Client: The target is chorismate lyase from Pseudoalteromonas, and the binder is a 63-residue minibinder.
Target sequence: MIVLKHPLSIDFSWQSSLSELSVPAALKPVLSDTGSLTERLKQKSADFKVVVLNEQPITAKLWGETAHDYICREVLLYCDEVVQVYAQSWISIPACEKGVEQLGDTPLGEVLFQNELWQRSELEMAEVESREELAQLLKRSDITRMPIFARRRIFSQSEAHVMVCEVFLPEVLDAA
Starting binder sequence: MSREERRRELIEELERLEREIRRLERILKENPPKNPRERRWVKWELEYAQAKYEKVEKKLEEL
All structures and binding effects discussed here come from computation; none has been measured.

The starting design is the first template. Does phenylalanine in place of Arg37 disrupt the binder's association with the target?

Consultant: Yes, the association is predicted to be badly disrupted. Arg37 sits on the binder's second helix, as do all the positions we discuss. In the template it forms a salt bridge with the target's Glu171, although it also lies close to the target's Arg140, which has the same charge. The variant's modelled placement is too uncertain to read new contacts from. Phenylalanine has no charge, so the loss of the salt bridge is a likely part of the problem. The template stays as it is.

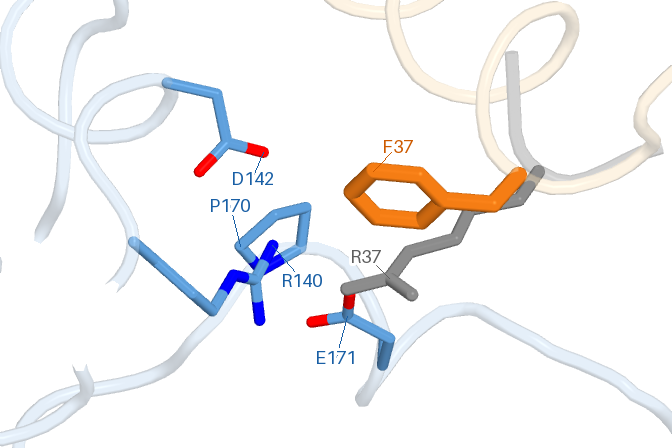
Phenylalanine in place of Arg37, with the old side chain in gray, the new one in orange and the target's Arg140, Asp142, Pro170 and Glu171 in blue. Dashes in these pictures mark polar contacts in a single prediction; only those that persist from model to model count as bonds in the text.

Client: Is binding to the target worse or better with glutamine in place of Arg40?

Consultant: Much worse, according to the prediction. Arg40 lies against the target's Pro170, Glu171 and Asp174, and makes a salt bridge with Asp174. With glutamine, the model no longer settles on a dependable arrangement, so there are no new contacts to compare. Glutamine is uncharged, so it probably can't replace the salt bridge. The template keeps Arg40.

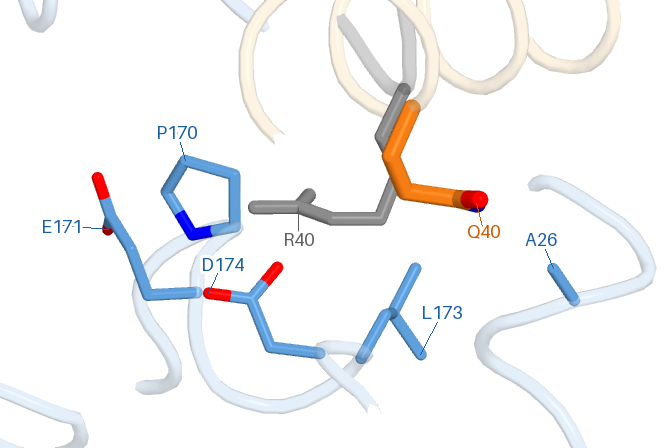
Glutamine in place of Arg40, near the target's Ala26, Pro170, Glu171, Leu173 and Asp174.

Client: Next come three mutations together: proline in place of Glu47, glutamate in place of Lys52 and arginine in place of Lys55. Is this variant likely to be stickier toward the target?

Consultant: No, it is likely to be far less sticky. In the template, Glu47 touches the target's Pro24 and hydrogen-bonds to the backbone of Ala25 and Ala26. Lys52 rests on Ser22, and Lys55 hydrogen-bonds to the backbone of Glu20. None of these can be traced in the variant, whose predicted pose is unreliable. Proline tends to break helices, which may contribute, but the three changes came together and the blame can't be divided. The template is unchanged.

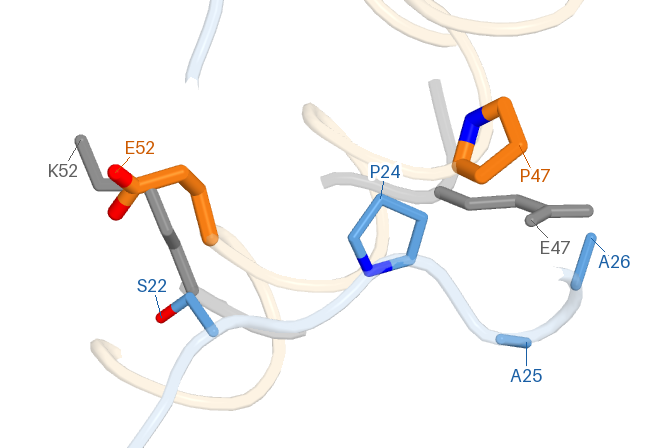
Proline in place of Glu47 and glutamate in place of Lys52, with the target's Ser22, Pro24, Ala25 and Ala26.

Client: If the binder carried tyrosine in place of Trp44, would its binding to the target get stronger?

Consultant: Yes, it is predicted to get much stronger. Trp44 touches the target's Pro24, Leu27, Pro147, Phe149, Pro170 and Leu173, and hydrogen-bonds to the backbone of Pro147. Tyr44 keeps that hydrogen bond and the contacts with Pro24, Pro147, Pro170 and Leu173, but gives up Leu27 and Phe149. Nearby, the binder's Tyr48 now reaches Pro24 too. The smaller aromatic ring perhaps fits this proline-rich patch more comfortably, though the contact list alone doesn't explain so large a predicted gain. This variant becomes the template, so Tyr44 is carried forward.

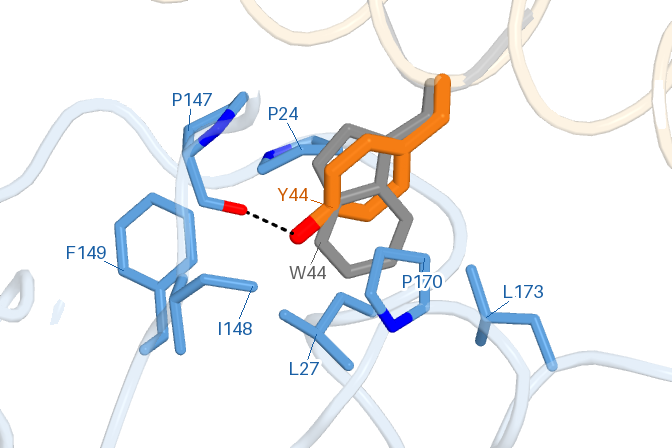
Tyrosine in place of Trp44, surrounded by the target's Pro24, Leu27, Pro147, Ile148, Phe149, Pro170 and Leu173.

Client: On that new template, could you let me know whether leucine in place of Lys55 is likely to hurt the interaction with the target?

Consultant: No, the interaction probably stays about the same. Lys55 hydrogen-bonds to the backbone of the target's Glu20. Leu55 can't do that with its side chain, but it lies against Glu20 instead. One modest contact seems to be traded for another, which would fit the flat result. The template keeps Lys55.

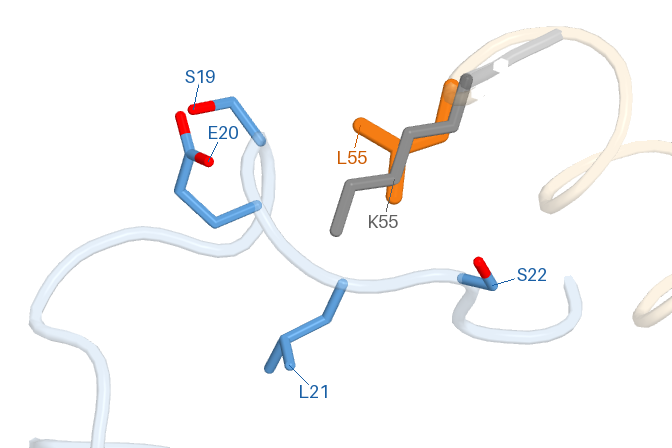
Leucine in place of Lys55, beside the target's Ser19, Glu20, Leu21 and Ser22.

Client: Take tyrosine in place of Arg37, alanine in place of Arg40 and phenylalanine in place of Ala51. Does that triple variant show enhanced affinity over the template?

Consultant: No, its predicted affinity is greatly diminished. In the current template, Arg37 only grazes the target's Val82 and Glu171. Arg40 does more, contacting Pro170 and Glu171 and pairing with Asp174, while Ala51 sits against Ser22. The variant has no trustworthy modelled pose. Two positive charges disappear next to acidic target residues, which probably doesn't help, but the large ring at position 51 could matter just as much. The trial can't separate them, and the template stands.

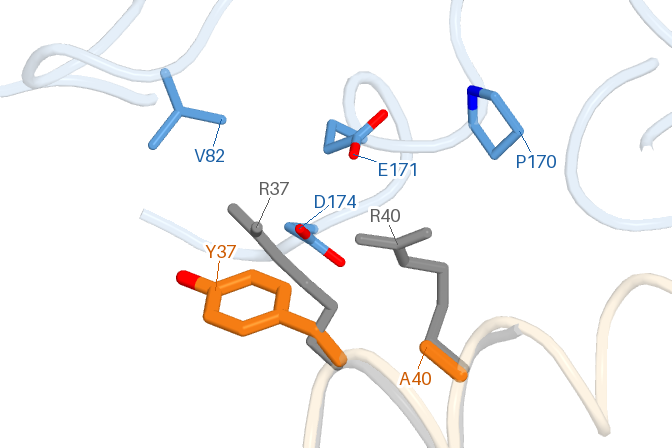
Tyrosine in place of Arg37 and alanine in place of Arg40, laid onto the earlier design's pose, with the target's Val82, Pro170, Glu171 and Asp174.

Client: Does arginine in place of Lys58 disrupt the binder's association with the target?

Consultant: No, the association is predicted to be essentially unaffected. Lys58 has no lasting contact with the target in the template. Arg58 gains a hydrogen bond to the backbone of the target's Ser19, yet the prediction hardly moves. A single added polar contact may simply be worth little here. The template keeps Lys58.

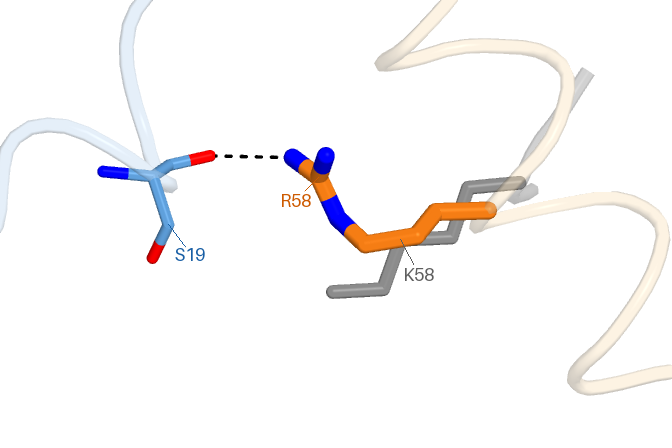
Arginine in place of Lys58, near the target's Ser19.

Client: Is binding worse or better with phenylalanine in place of Arg37, arginine in place of Glu47 and isoleucine in place of Ala51, all at once?

Consultant: Much worse, by prediction. Glu47 is the busiest of the three in the template: it touches the target's Pro24 and Ala25 and hydrogen-bonds to the backbone of Ala25 and Ala26. Arg37 makes only light contact with Val82 and Glu171, and Ala51 meets Ser22. The variant can't be placed on the target with any assurance. Swapping glutamate for arginine reverses the charge where those hydrogen bonds form, a plausible source of trouble, but its share can't be isolated. The template remains.

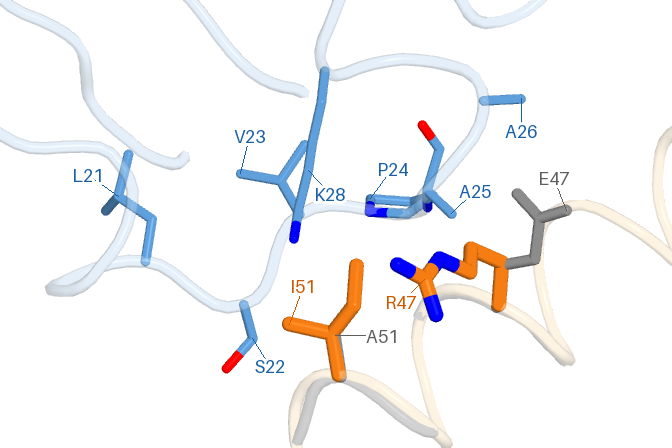
Arginine in place of Glu47 and isoleucine in place of Ala51, laid onto the earlier design's pose, with the target's Leu21, Ser22, Val23, Pro24, Ala25, Ala26 and Lys28.

Client: Now histidine in place of Tyr44, aspartate in place of Glu47 and proline in place of Ala51. Is that combination likely to make the binder stickier toward the target?

Consultant: No, it is likely to be much less sticky. Tyr44 is in contact with the target's Pro24, Pro147, Pro170 and Leu173 and hydrogen-bonds to the backbone of Pro147. Glu47 touches Pro24 and Ala25 and hydrogen-bonds to the backbone of Ala25 and Ala26, and Ala51 touches Ser22. No reliable pose emerges for the variant. Proline could well disturb the helix, but which change costs most is unknown. The template is kept.

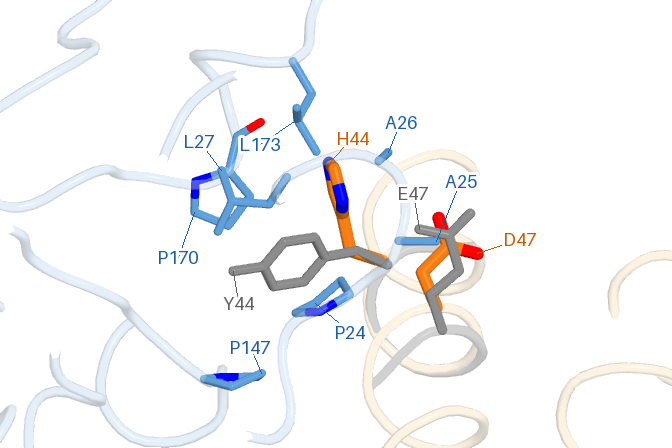
Histidine in place of Tyr44 and aspartate in place of Glu47, laid onto the earlier design's pose, with the target's Pro24, Ala25, Ala26, Leu27, Pro147, Pro170 and Leu173.

Client: If the binder carried alanine in place of Arg40, glutamine in place of Tyr44 and isoleucine in place of Lys52, would its binding get stronger?

Consultant: No, it is expected to weaken severely. The template's Arg40 pairs with the target's Asp174 and touches Pro170 and Glu171, Tyr44 covers Pro24, Pro147, Pro170 and Leu173, and Lys52 lies on Ser22. The model gives no dependable position for the variant. Glutamine lacks an aromatic ring, so it probably makes a poorer partner for the prolines around position 44, but this trial doesn't test that change alone. The template holds.

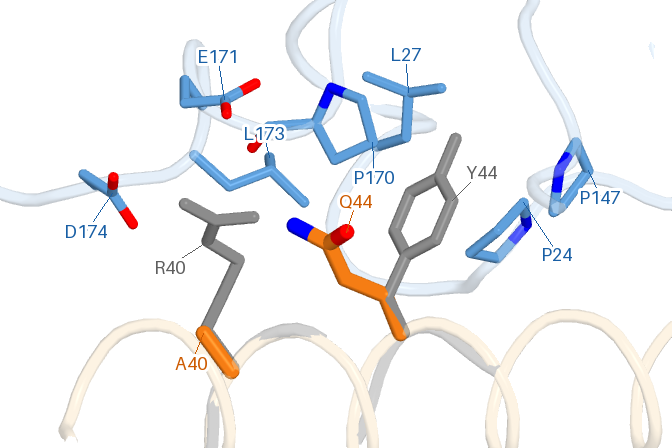
Glutamine in place of Tyr44 and alanine in place of Arg40, laid onto the earlier design's pose, with the target's Pro24, Leu27, Pro147, Pro170, Glu171, Leu173 and Asp174.

Client: Consider lysine in place of Ala51, phenylalanine in place of Lys52 and arginine in place of Lys55. Is this variant likely to hurt the interaction with the target?

Consultant: Yes, it likely hurts it a great deal. In the template, Ala51 and Lys52 both rest against the target's Ser22, and Lys55 hydrogen-bonds to the backbone of Glu20. The variant's computed pose is too doubtful to show what replaces them. Lysine is much larger than alanine, so crowding beside Ser22 is a reasonable suspicion, though not one the trial can prove. The template doesn't change.

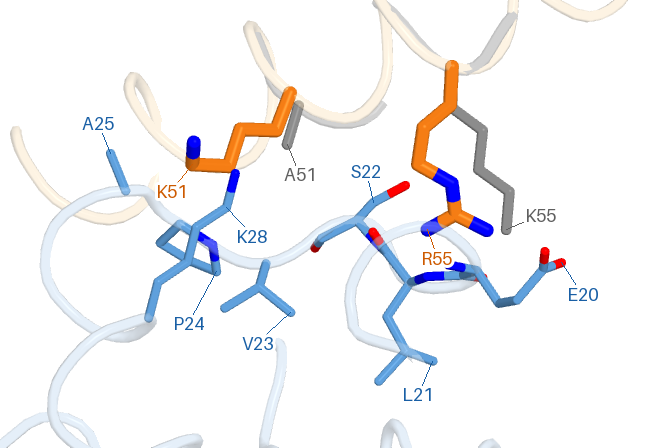
Arginine in place of Lys55 and lysine in place of Ala51, laid onto the earlier design's pose, with the target's Glu20, Leu21, Ser22, Val23, Pro24, Ala25 and Lys28.

Client: Does the variant with only isoleucine in place of Ala51 show enhanced affinity over the template?

Consultant: No, its predicted affinity is diminished, clearly though not drastically. Ile51 still touches the target's Ser22, just as Ala51 does. The differences lie elsewhere: the binder's Arg40 and Tyr44 both lose contact with Pro170, and Glu47 loses its hydrogen bond to the backbone of Ala26. In return, Arg37 pairs with Asp174 and Lys55 hydrogen-bonds to the backbone of Ser19. The bulkier side chain probably nudges the helix away from its better fit. Ala51 stays in the template.

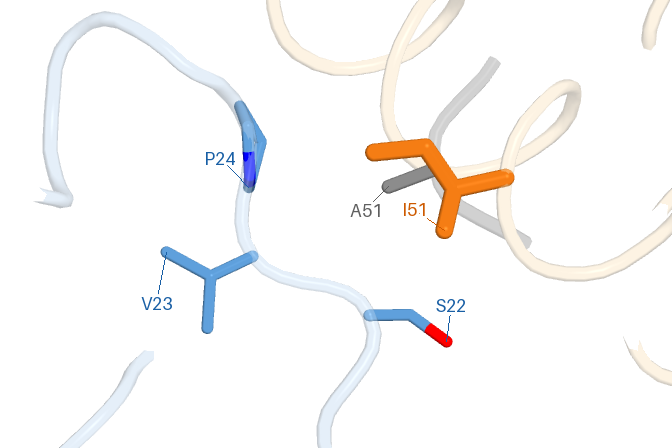
Isoleucine in place of Ala51, near the target's Ser22, Val23 and Pro24.

Client: Does arginine in place of Glu61 disrupt the association with the target?

Consultant: No, the association is predicted to be practically unaffected. Neither Glu61 nor Arg61 keeps any lasting contact with the target. The binder's Arg40 does pick up a salt bridge with the target's Glu171, but without visible benefit. Position 61 probably lies too far from the interface to matter much. The template keeps Glu61.

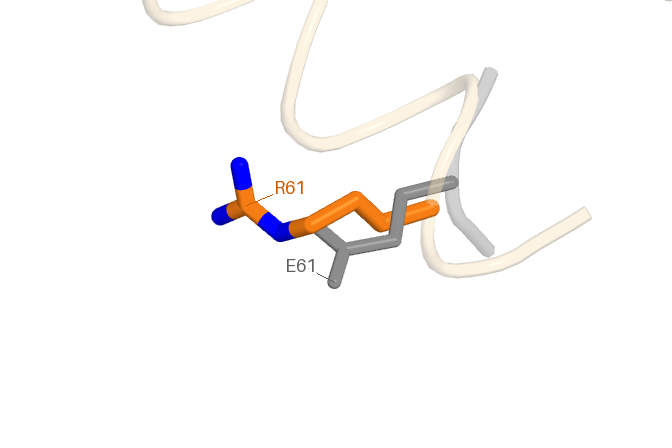
Arginine in place of Glu61, where no target residue is close enough to be drawn.

Client: Is binding worse or better with leucine in place of Glu47?

Consultant: Much worse, the prediction says, and here the mutation stands alone. Glu47 touches the target's Pro24 and Ala25 and hydrogen-bonds to the backbone of Ala25 and Ala26; Leu47 keeps only Pro24. The binder's Tyr48 also loses its contact and hydrogen bond with Glu127, and Tyr44 loses Pro147. New salt bridges, from the binder's Glu38 to the target's Arg145 and from Arg40 to Glu171, don't make up for this. Leucine's nonpolar side chain can't form hydrogen bonds, which is the likeliest root of the loss. The template retains Glu47.

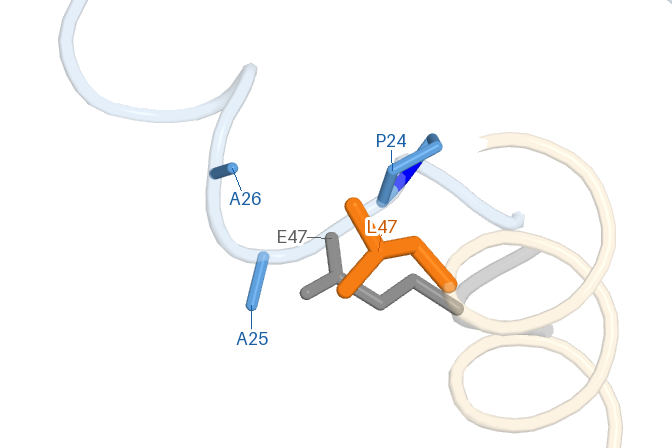
Leucine in place of Glu47, beside the target's Pro24, Ala25 and Ala26.

Client: Next, methionine in place of Arg40, tyrosine in place of Trp41 and leucine in place of Lys55 together. Is this variant likely to be stickier toward the target?

Consultant: Yes, it is likely stickier, by a clear margin. Met40 gives up the salt bridge with the target's Asp174 but touches Pro170 and Leu173. Trp41 meets Met146 and Pro170; Tyr41 keeps both, adds Glu171, and hydrogen-bonds to Arg140 and Glu171. Leu55 swaps a hydrogen bond to the backbone of Glu20 for contact with that residue. The binder's Arg37 now pairs with Asp174 and lies against Val82. Tyrosine's polar group may help at position 41, but the predicted gain belongs to the set. All three mutations join Tyr44 in the new template.

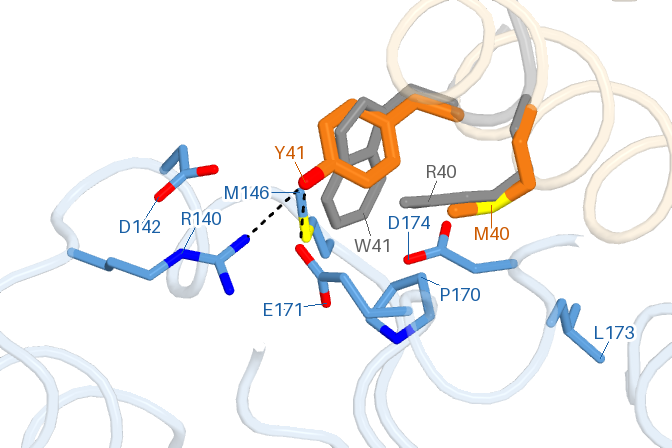
Tyrosine in place of Trp41 and methionine in place of Arg40, with the target's Arg140, Asp142, Met146, Pro170, Glu171, Leu173 and Asp174.

Client: If the binder carried threonine in place of Lys52, would its binding get stronger?

Consultant: No, it is predicted to weaken sharply. Lys52 touches only the target's Ser22, and the variant yields no pose firm enough to compare. Threonine is shorter and uncharged, but losing one small contact doesn't obviously account for so large a drop, so the cause remains open. Lys52 stays in the template.

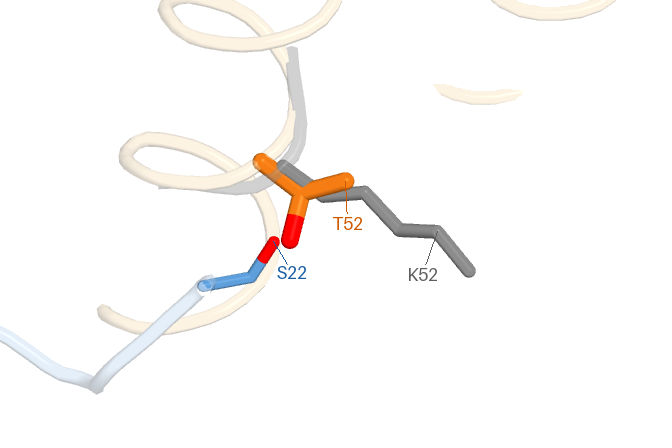
Threonine in place of Lys52, laid onto the earlier design's pose, with the target's Ser22.

Client: And is leucine in place of Glu45 likely to hurt the interaction with the target?

Consultant: No, the interaction probably stays about the same. Glu45 has no lasting contact with the target, whereas Leu45 comes to rest against Pro147. That extra nonpolar contact is perhaps too small to register. The template keeps Glu45.

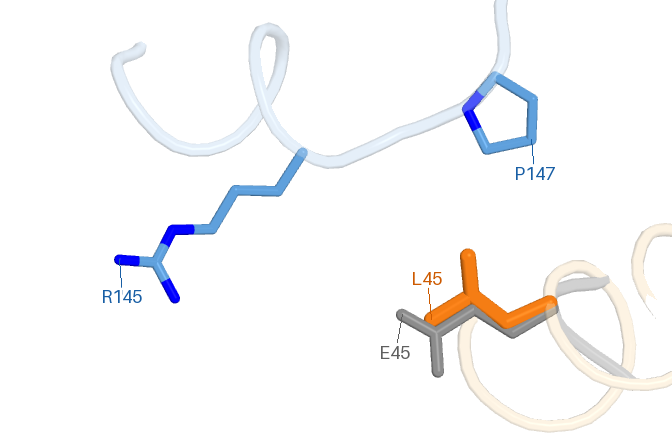
Leucine in place of Glu45, near the target's Arg145 and Pro147.

Client: Which design is the best overall, then?

Consultant: The current template, with Met40, Tyr41, Tyr44 and Leu55. It is predicted to bind far better than the starting design, and its modelled interface is confident.
Best binder sequence: MSREERRRELIEELERLEREIRRLERILKENPPKNPRERMYVKYELEYAQAKYELVEKKLEEL

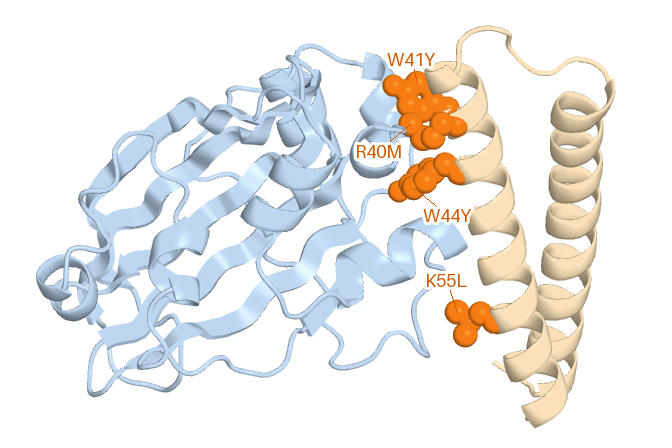
The whole final complex, with the target in pale blue, the binder in pale orange and the side chains that differ from the start as orange spheres.

Client: What does this target want from a binder?

Consultant: The predictions favor one helix laid across the target's proline-rich surface, with a different kind of side chain at each stretch.

At positions 41 and 44 they favor aromatic residues that can also hydrogen-bond. Tyrosine is predicted to beat tryptophan at 44 on its own evidence; at 41 it came in with two other changes. Position 47 wants glutamate, which reaches the backbone of the target's Ala25 and Ala26. Leucine alone fares badly there in the predictions, and proline, arginine and aspartate all appear in combinations that do too. Tyr48, which meets Glu127 and several neighbors, was never mutated, so its importance is inferred from contacts only.

Near the acidic Glu171 and Asp174, arginine is favored at position 37, where phenylalanine alone is predicted to be costly. Position 40 is subtler: glutamine alone does badly, yet methionine does well alongside Tyr41 and Leu55, so a charge doesn't appear essential there in that setting.

Beside Ser22, position 51 should stay small, since isoleucine alone weakens the prediction. Position 52 should stay lysine, though the reason is unclear. Position 55 accepts lysine or leucine about equally. Single changes at 45, 58 and 61 barely register, so effort is better spent elsewhere.

What to avoid, then, is bulk at 51, loss of the glutamate at 47, loss of the arginine at 37, and the assumption that every added contact will strengthen the predicted binding.